The target is ferrous iron transport protein A from Calditrichota, or possibly one domain of it.

Target sequence: MKKDKPTKILPLSELKPGEEGTISEISDDFDSQDRLMELGLNRGTPVRVIKYAPLGDPMEINIRGYYLSIRKDMARHIRVRRRRRGRHFGN

Starting minibinder: SPEVIRREVETPKGRVTIEARVDPSGLLVELEVVLRRDGRVLDELSLSPRVDRAIEVLEMLRGAFKELGEEVFEAAREAVREALREGQ

Structure prediction before any mutation:
Amino acid sequence: MKKDKPTKILPLSELKPGEEGTISEISDDFDSQDRLMELGLNRGTPVRVIKYAPLGDPMEINIRGYYLSIRKDMARHIRVRRRRRGRHFGN
Amino acid sequence: SPEVIRREVETPKGRVTIEARVDPSGLLVELEVVLRRDGRVLDELSLSPRVDRAIEVLEMLRGAFKELGEEVFEAAREAVREALREGQ
Repeated sequence: MKKDKPTKILPLSELKPGEEGTISEISDDFDSQDRLMELGLNRGTPVRVIKYAPLGDPMEINIRGYYLSIRKDMARHIRVRRRRRGRHFGN
Repeated sequence: SPEVIRREVETPKGRVTIEARVDPSGLLVELEVVLRRDGRVLDELSLSPRVDRAIEVLEMLRGAFKELGEEVFEAAREAVREALREGQ
């Protein structure tokens, strides 16, 4: 018996600073889908949210070892499988 | 203080302004590329690769400049190169 949906998938714009994930897809109906893919935001790519600007937008992410600022109106079209932490006890 | 390297390129989609500088820490190149038309920002790309990998990262991202055009990419690459010389 296998588990269905063992991980949470949500828009990149919903991840909090410090959270990580793996890009699962970009919405098909988003005009700039090709642009996001060319920026390295492809399926399977690890991403980490660094911070949000003081007004809450744009957000800064780390991808492939560089920092990229992305507006929330684009980030909401990128779905990410949020990474579940390994068990960590104490220290 | 590090100088901001500025370039402008006219394209069929509008005027593109490119700015590059080494950040205050000296560890990153900050690159901003903005397409404007009729006083409005139509597109914006902002990234900060490490200084020792800046050109490599920019080359990896050449495809992101496809709609802006090769001339814009070349101007961005030269702005980054110059920023690296000024910031070192």

Every structure and effect on binding described here is a computed prediction, not a measurement.

## Trial 1

Do L to K at position 47 and M to I at position 60 compromise binding? Yes, predicted binding suffers, so the starting design remains the reference. Binder L47 grazes target Y67 and L68, and binder M60 grazes target Y66. The variant has no reliable pose, perhaps because a charge sits poorly beside these hydrophobic residues, though either substitution could be responsible.

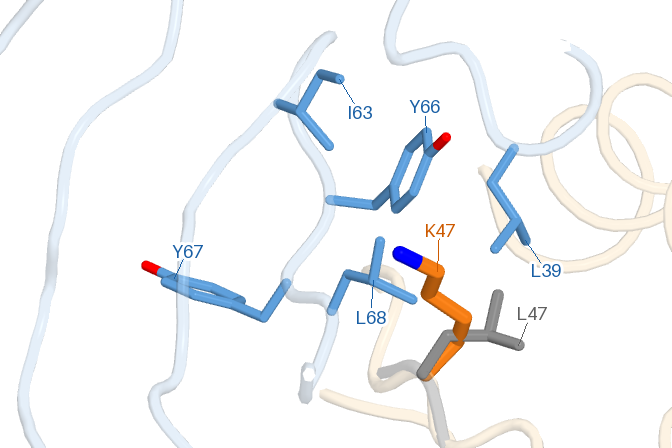
L to K at position 47, overlaid on the earlier pose near target L39, I63, Y66, Y67 and L68, with the old side chain gray, the new one orange and the target blue. Only one of the repeated predictions is pictured each time, with dashes for its possible hydrogen bonds; some don't hold up in repeat predictions, and the text doesn't count them.

## Trial 2

What happens with S to M at position 48? Predicted binding gets weaker, and the reference stays. Binder S48 lies in the fourth strand and hydrogen-bonds to target Y67, backbone to backbone. With methionine, the binder cannot be placed with confidence, suggesting that a larger side chain disturbs this strand pairing.

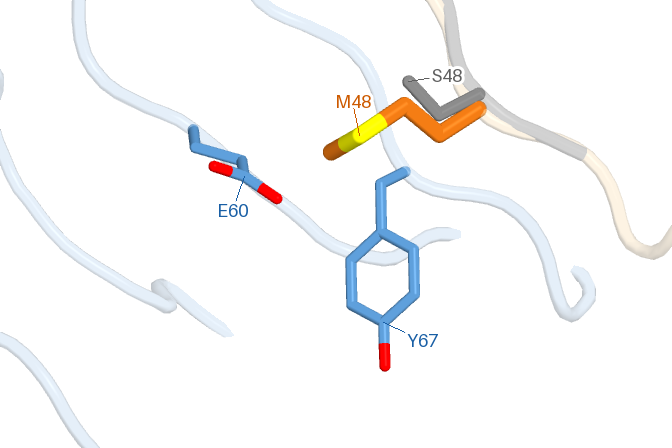
S to M at position 48, with target E60 and Y67.

## Trial 3

Is E to P at position 67 likely to harm binding? No, it is predicted to help, and the variant becomes the reference. Binder E67, in the first helix, has no lasting target contact, whereas proline packs against target R35, whose side chain offers a nonpolar stretch. Binder L45 also settles against R35, and binder R53 gains a hydrogen bond to the backbone of target R64.

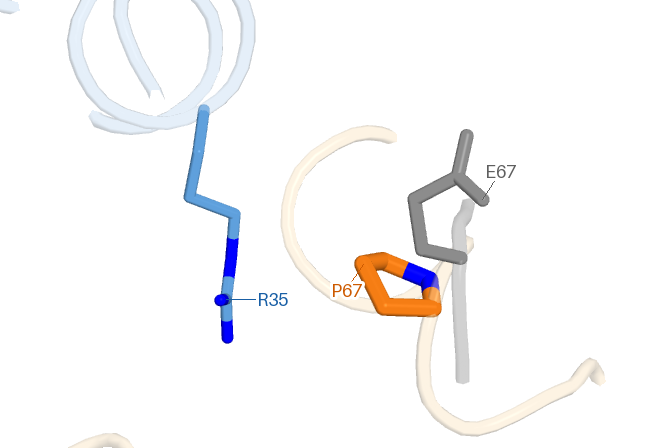
E to P at position 67, with target R35.

## Trial 4

Does binding rise after L to M at position 28, D to W at 43, L to M at 45 and S to A at 46? No, it is predicted to fall sharply, with no trustworthy pose, and the reference holds. In the reference, binder L28 packs on target Y67, L45 on target R35 and L39, and S46 pairs with the backbone of target S69. Tryptophan cannot replace binder D43's salt bridge to R35, a plausible but unisolated cause.

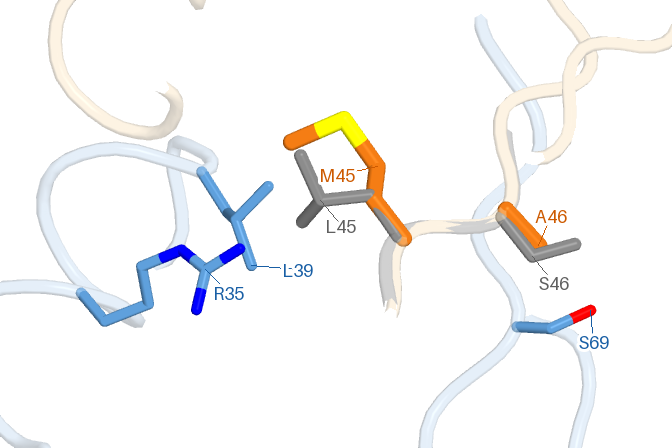
L to M at position 45 and S to A at 46, overlaid on the earlier pose near target R35, L39 and S69.

## Trial 5

Would S to V at position 46 and P to A at 49 strengthen the grip? Yes, the modelled grip strengthens, making this the reference. Valine, which suits strands, keeps the backbone bond to target S69 and adds packing against it. Binder A49 only brushes target Y66, as proline did. Binder R53 moves its hydrogen bond from target R64 to G65, and binder L45 loosens from target R35 and L39. Neither substitution can be credited alone.

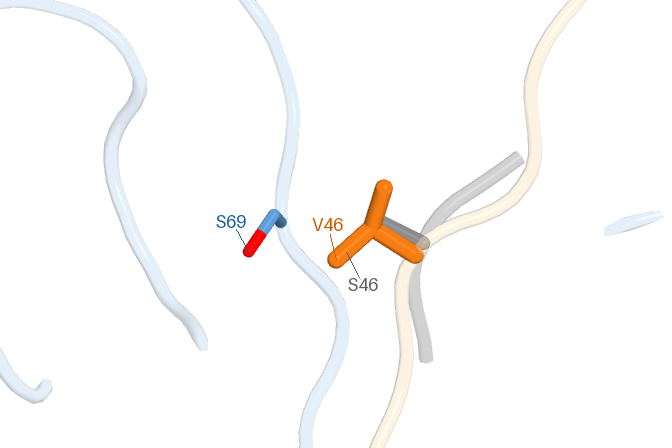
S to V at position 46, with target S69.

## Trial 6

Do E to S at position 32 and L to F at 68 compromise binding? No, predicted binding improves, and both carry forward. Binder position 32 has no steady target contact either way, while binder F68 lightly touches target R35, which leucine did not. Binder P67 regains packing on R35, and binder A64 loses packing on target E38. A snugger fit around R35 may explain the gain.

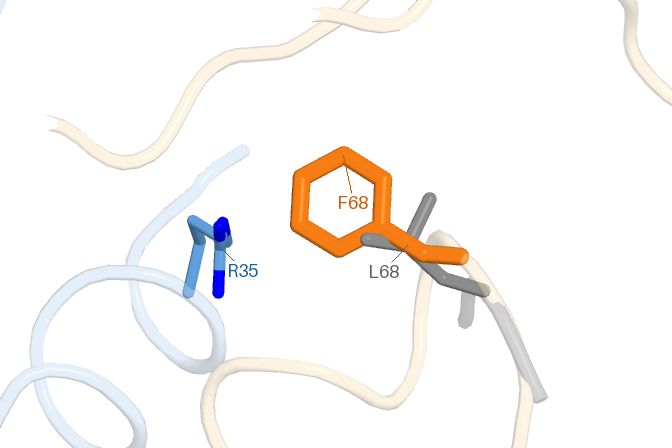
L to F at position 68, with target R35.

## Trial 7

What happens with D to R at position 43 and E to N at 44? Predicted binding gets much weaker, so neither is kept. Binder D43 and E44 form salt bridges with target R35 and R71, respectively. Both bridges vanish, and the new arginine puts a positive charge beside R35, which probably repels it. Binder A64 and P67 also lose hold of R35, and a new bridge from binder K66 to target E38 does not compensate.

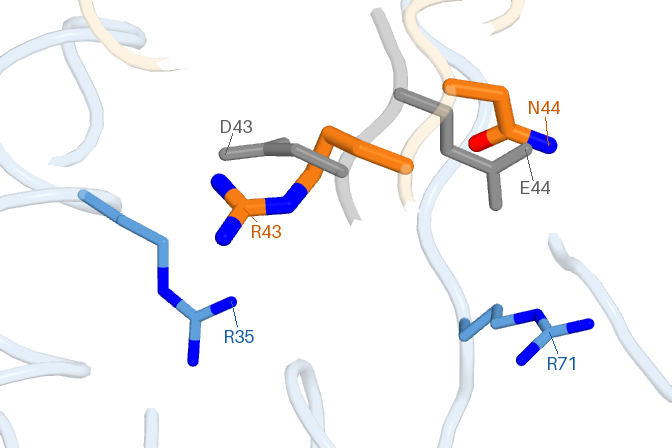
D to R at position 43 and E to N at 44, with target R35 and R71.

## Trial 8

Are D to T at position 43, E to H at 44, L to P at 45 and A to S at 64 likely to harm binding? Yes, harm is predicted, and the reference stands. The pose shifts, with binder P45 packing on target L39, L68, I70 and M74, and binder S64 hydrogen-bonding to the backbone of L39. Other binder residues reach target M37 and Y66, but the new packing apparently cannot repay the loss of both salt bridges.

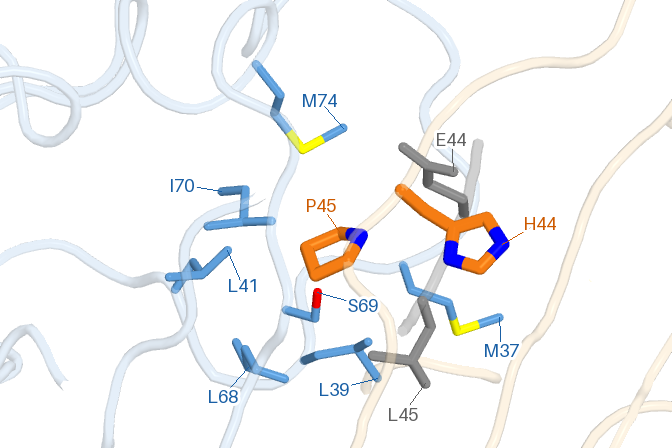
L to P at position 45 and E to H at 44, with the old binder overlaid on the new pose near target M37, L39, L41, L68, S69, I70 and M74.

## Trial 9

Does binding rise after E to A at position 44 and A to G at 49? No, a steep fall is predicted, and both are dropped. Binder A44 merely grazes target R35, giving up the salt bridge to target R71, and binder G49 loses the light touch on target Y66. The missing charge may matter, as may glycine's tendency to loosen a strand.

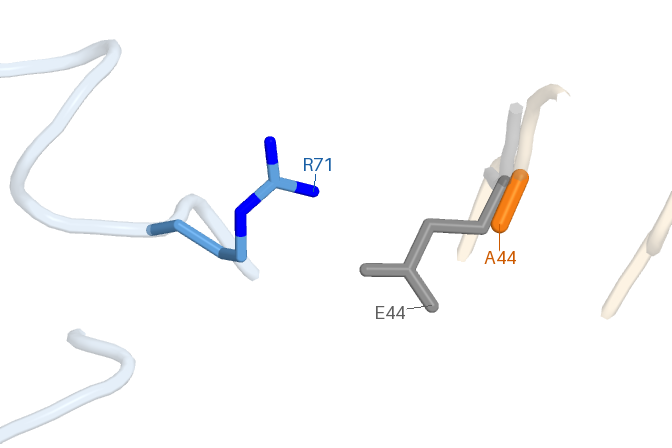
E to A at position 44, with target R71.

## Trial 10

Would D to L at position 43, L to G at 45, L to I at 61 and A to V at 64 strengthen the grip? No, the predicted grip weakens greatly, with no dependable pose, and the reference stays. The bridge to target R35 is removed and the strand acquires a flexible glycine. Binder L61 and A64, which rest on target Y66 and L39 respectively, become beta-branched residues that suit helices less well. Any of these could contribute.

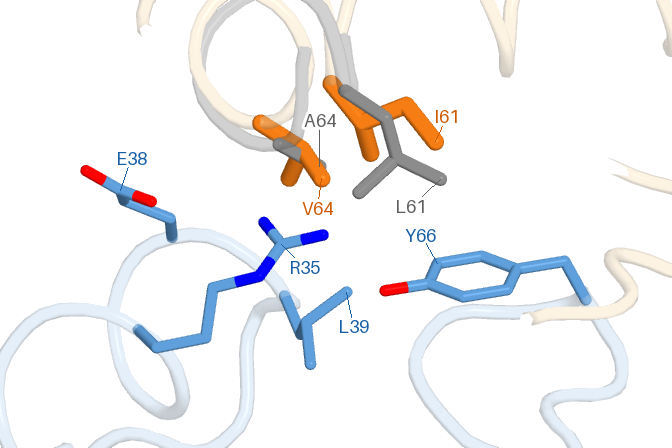
A to V at position 64 and L to I at 61, overlaid on the earlier pose near target R35, E38, L39 and Y66.

## Trial 11

Do L to S at position 45 and A to S at 64 compromise binding? Yes, severely in the prediction, so the reference holds. Binder L45 skims target R35, L39 and L68, while binder A64 packs on L39 and hydrogen-bonds to R35 through its backbone. With the serines no convincing pose emerges, suggesting that this patch prefers nonpolar partners.

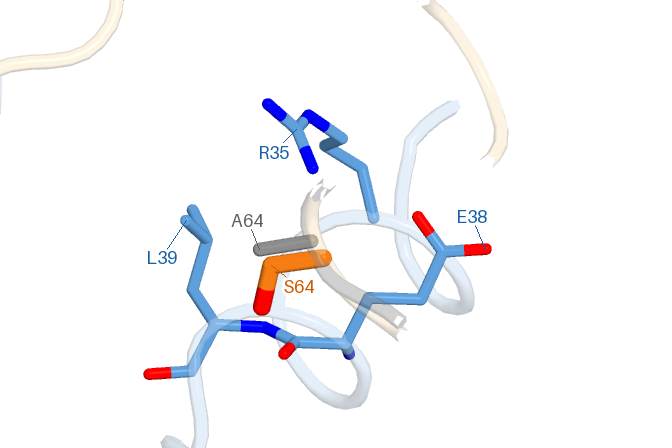
A to S at position 64, overlaid on the earlier pose near target R35, E38 and L39.

## Trial 12

What happens with S to I at position 48? Predicted binding gets far weaker, and serine stays. Isoleucine keeps the backbone bond to target Y67 and adds packing on it, while binder L47 and A64 gain packing on target Y66 and E38. These contacts do not explain the loss, but methionine also fared poorly here, hinting at a need for a small or polar residue.

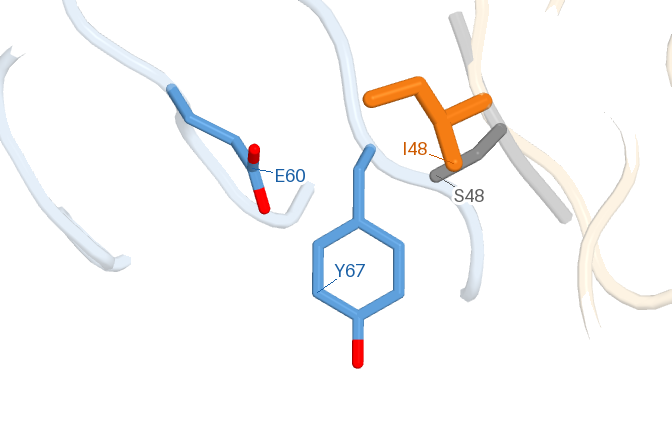
S to I at position 48, with target E60 and Y67.

## Trial 13

Are V to I at position 4 and E to R at 19 likely to harm binding? No, they are predicted to be about neutral, and the reference is unchanged. These binder positions, in a loop and the second strand, make no steady target contact before or after, which may be why even a charge reversal is tolerated.

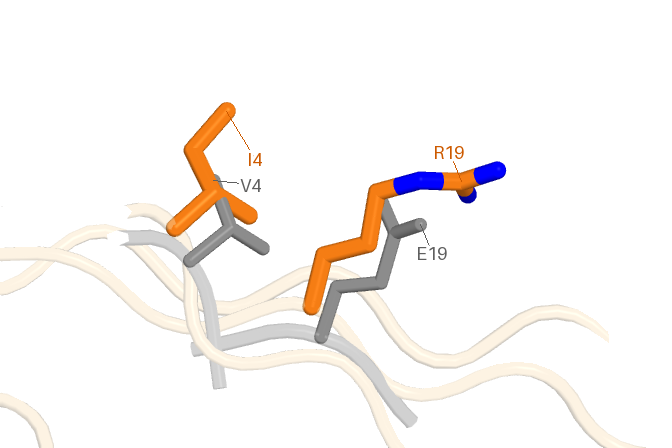
V to I at position 4 and E to R at 19, with no target residue near enough to draw.

## Trial 14

Does binding rise after V to P at position 51? No, predicted binding stays roughly flat, and the substitution is not kept. Neither side chain engages the target, and this binder loop seems to accommodate proline's rigid backbone.

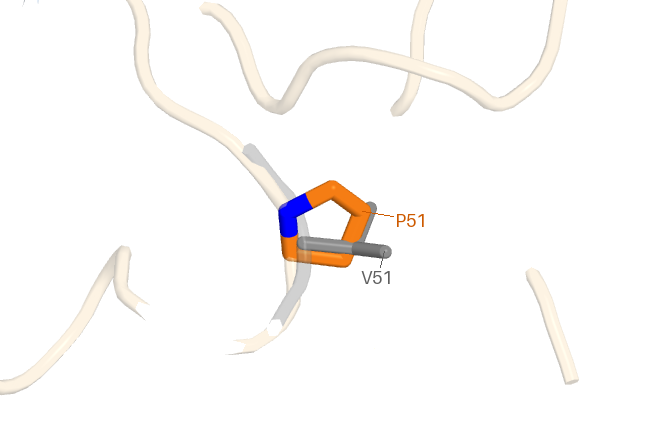
V to P at position 51, with no target residue near enough to draw.

## Trial 15

Would I to V at position 18, R to Y at 53, V to A at 72 and G to A at 87 strengthen the grip? Yes, a stronger grip is predicted, and this becomes the reference. Binder R53 only brushes target R64 and G65, whereas Y53 hydrogen-bonds to the backbone of R64 and packs on G65, where the lack of a side chain leaves room for a ring. Binder A64 gains packing on target E38, and binder K66 a salt bridge to it. The other substituted positions make no steady target contact, so tyrosine is the likeliest contributor, though it is not tested alone.

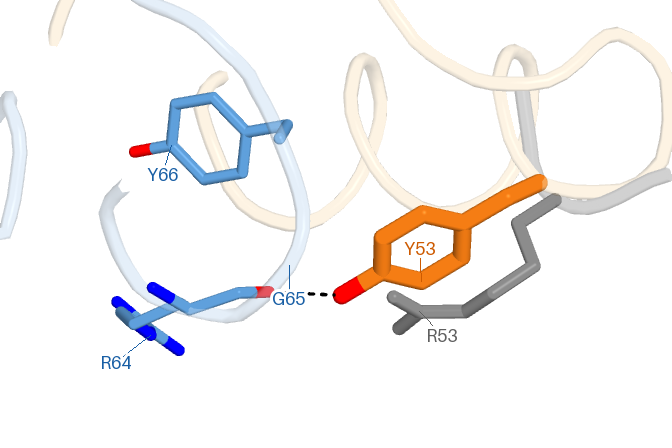
R to Y at position 53, with target R64, G65 and Y66.

## Trial 16

Does V to W at position 57 compromise binding? Yes, a large loss is predicted, and valine stays. Binder V57 packs on target Y66, but tryptophan lies against target R64 instead. Binder Y53 loses its hold on target R64 and G65, and binder A64 its bond to target R35. The bulky ring probably displaces Y53, outweighing new packing from binder L28 and L47.

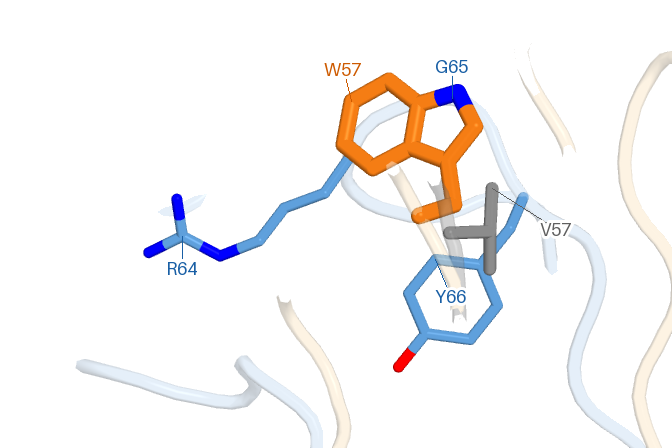
V to W at position 57, with target R64, G65 and Y66.

## Trial 17

What happens with L to W at position 28 and L to A at 47? Predicted binding gets much weaker, and the reference stands. Binder W28 packs on target Y67, which leucine only grazed, but binder A47 trades packing on target L68 for light touches on Y67 and L68. Binder A64 also slips off target E38. Shortening position 47 may leave a hydrophobic gap, though the tryptophan could share the blame.

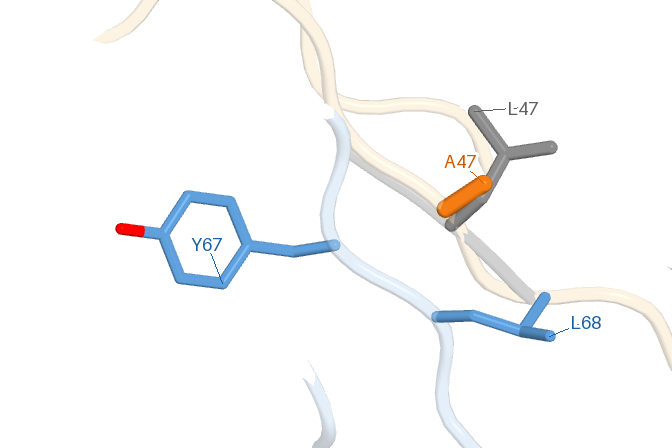
L to A at position 47, with target Y67 and L68.

## Trial 18

Are R to L at position 50, L to H at 61, A to L at 64 and F to Y at 68 likely to harm binding? Yes, serious harm is predicted, with no reliable pose, so none is kept. Binder R50 has no steady target contact and F68 just touches target R35. Binder L61 packs on target L39 and Y66, and binder A64 fits against target E38 and L39, so added polarity at 61 and bulk at 64 are the likelier causes.

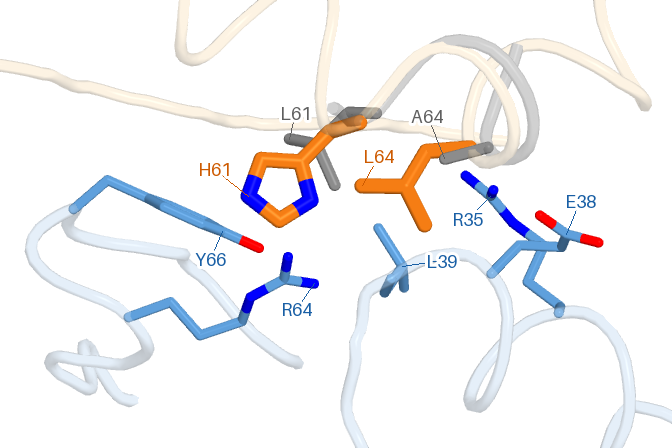
A to L at position 64 and L to H at 61, overlaid on the earlier pose near target R35, E38, L39, R64 and Y66.

## Trial 19

Does binding rise after D to A at position 43 and A to V at 64? No, predicted binding falls sharply, the pose becomes uncertain, and the reference stays. Alanine cannot form the salt bridge with target R35, and valine may crowd the spot where binder A64 meets target R35, E38 and L39. The two effects cannot be separated.

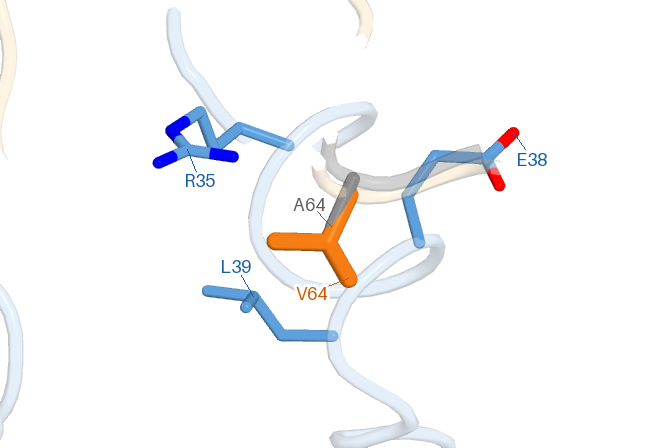
A to V at position 64, overlaid on the earlier pose near target R35, E38 and L39.

## What the target wants

The best design comes from trial 15 and carries the substitutions of trials 3, 5, 6 and 15. It has a confidently modelled interface and is predicted to bind far better than the start.

Final sequence: SPEVIRREVETPKGRVTVEARVDPSGLLVELSVVLRRDGRVLDELVLSARVDYAIEVLEMLRGAFKPFGEEAFEAAREAVREALREAQ

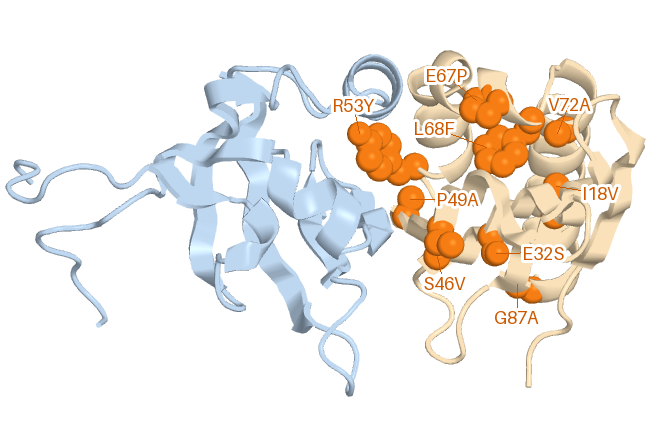
The final complex, with the target pale blue, the binder pale orange and side chains that differ from the start as orange spheres.

The predictions favor a binder strand that pairs with target Y67 and S69 through positions 48 and 46, with serine at 48, valine at 46 and a leucine at 47 covering target L68. Beside it, they favor a helix that lays hydrophobic V57, M60 and L61 on target Y66, with L61 and a small A64 against target L39. In the binder's loop, Y53 suits the exposed backbone of target R64 and G65.

Around target R35, the predictions favor an acid at binder position 43, proline at 67 and a backbone hydrogen bond from A64. Binder E44 bridges to target R71 in earlier designs and finally bonds to R35 through its backbone, while binder K66 complements target E38.

The clearest things to avoid are large hydrophobic residues at binder position 48 and tryptophan at 57. Removing the acids at 43 and 44, replacing the leucines at 45, 47 and 61, or enlarging A64 also accompanies weaker predicted binding, though always alongside other substitutions. Extra packing alone is no guarantee of a better prediction.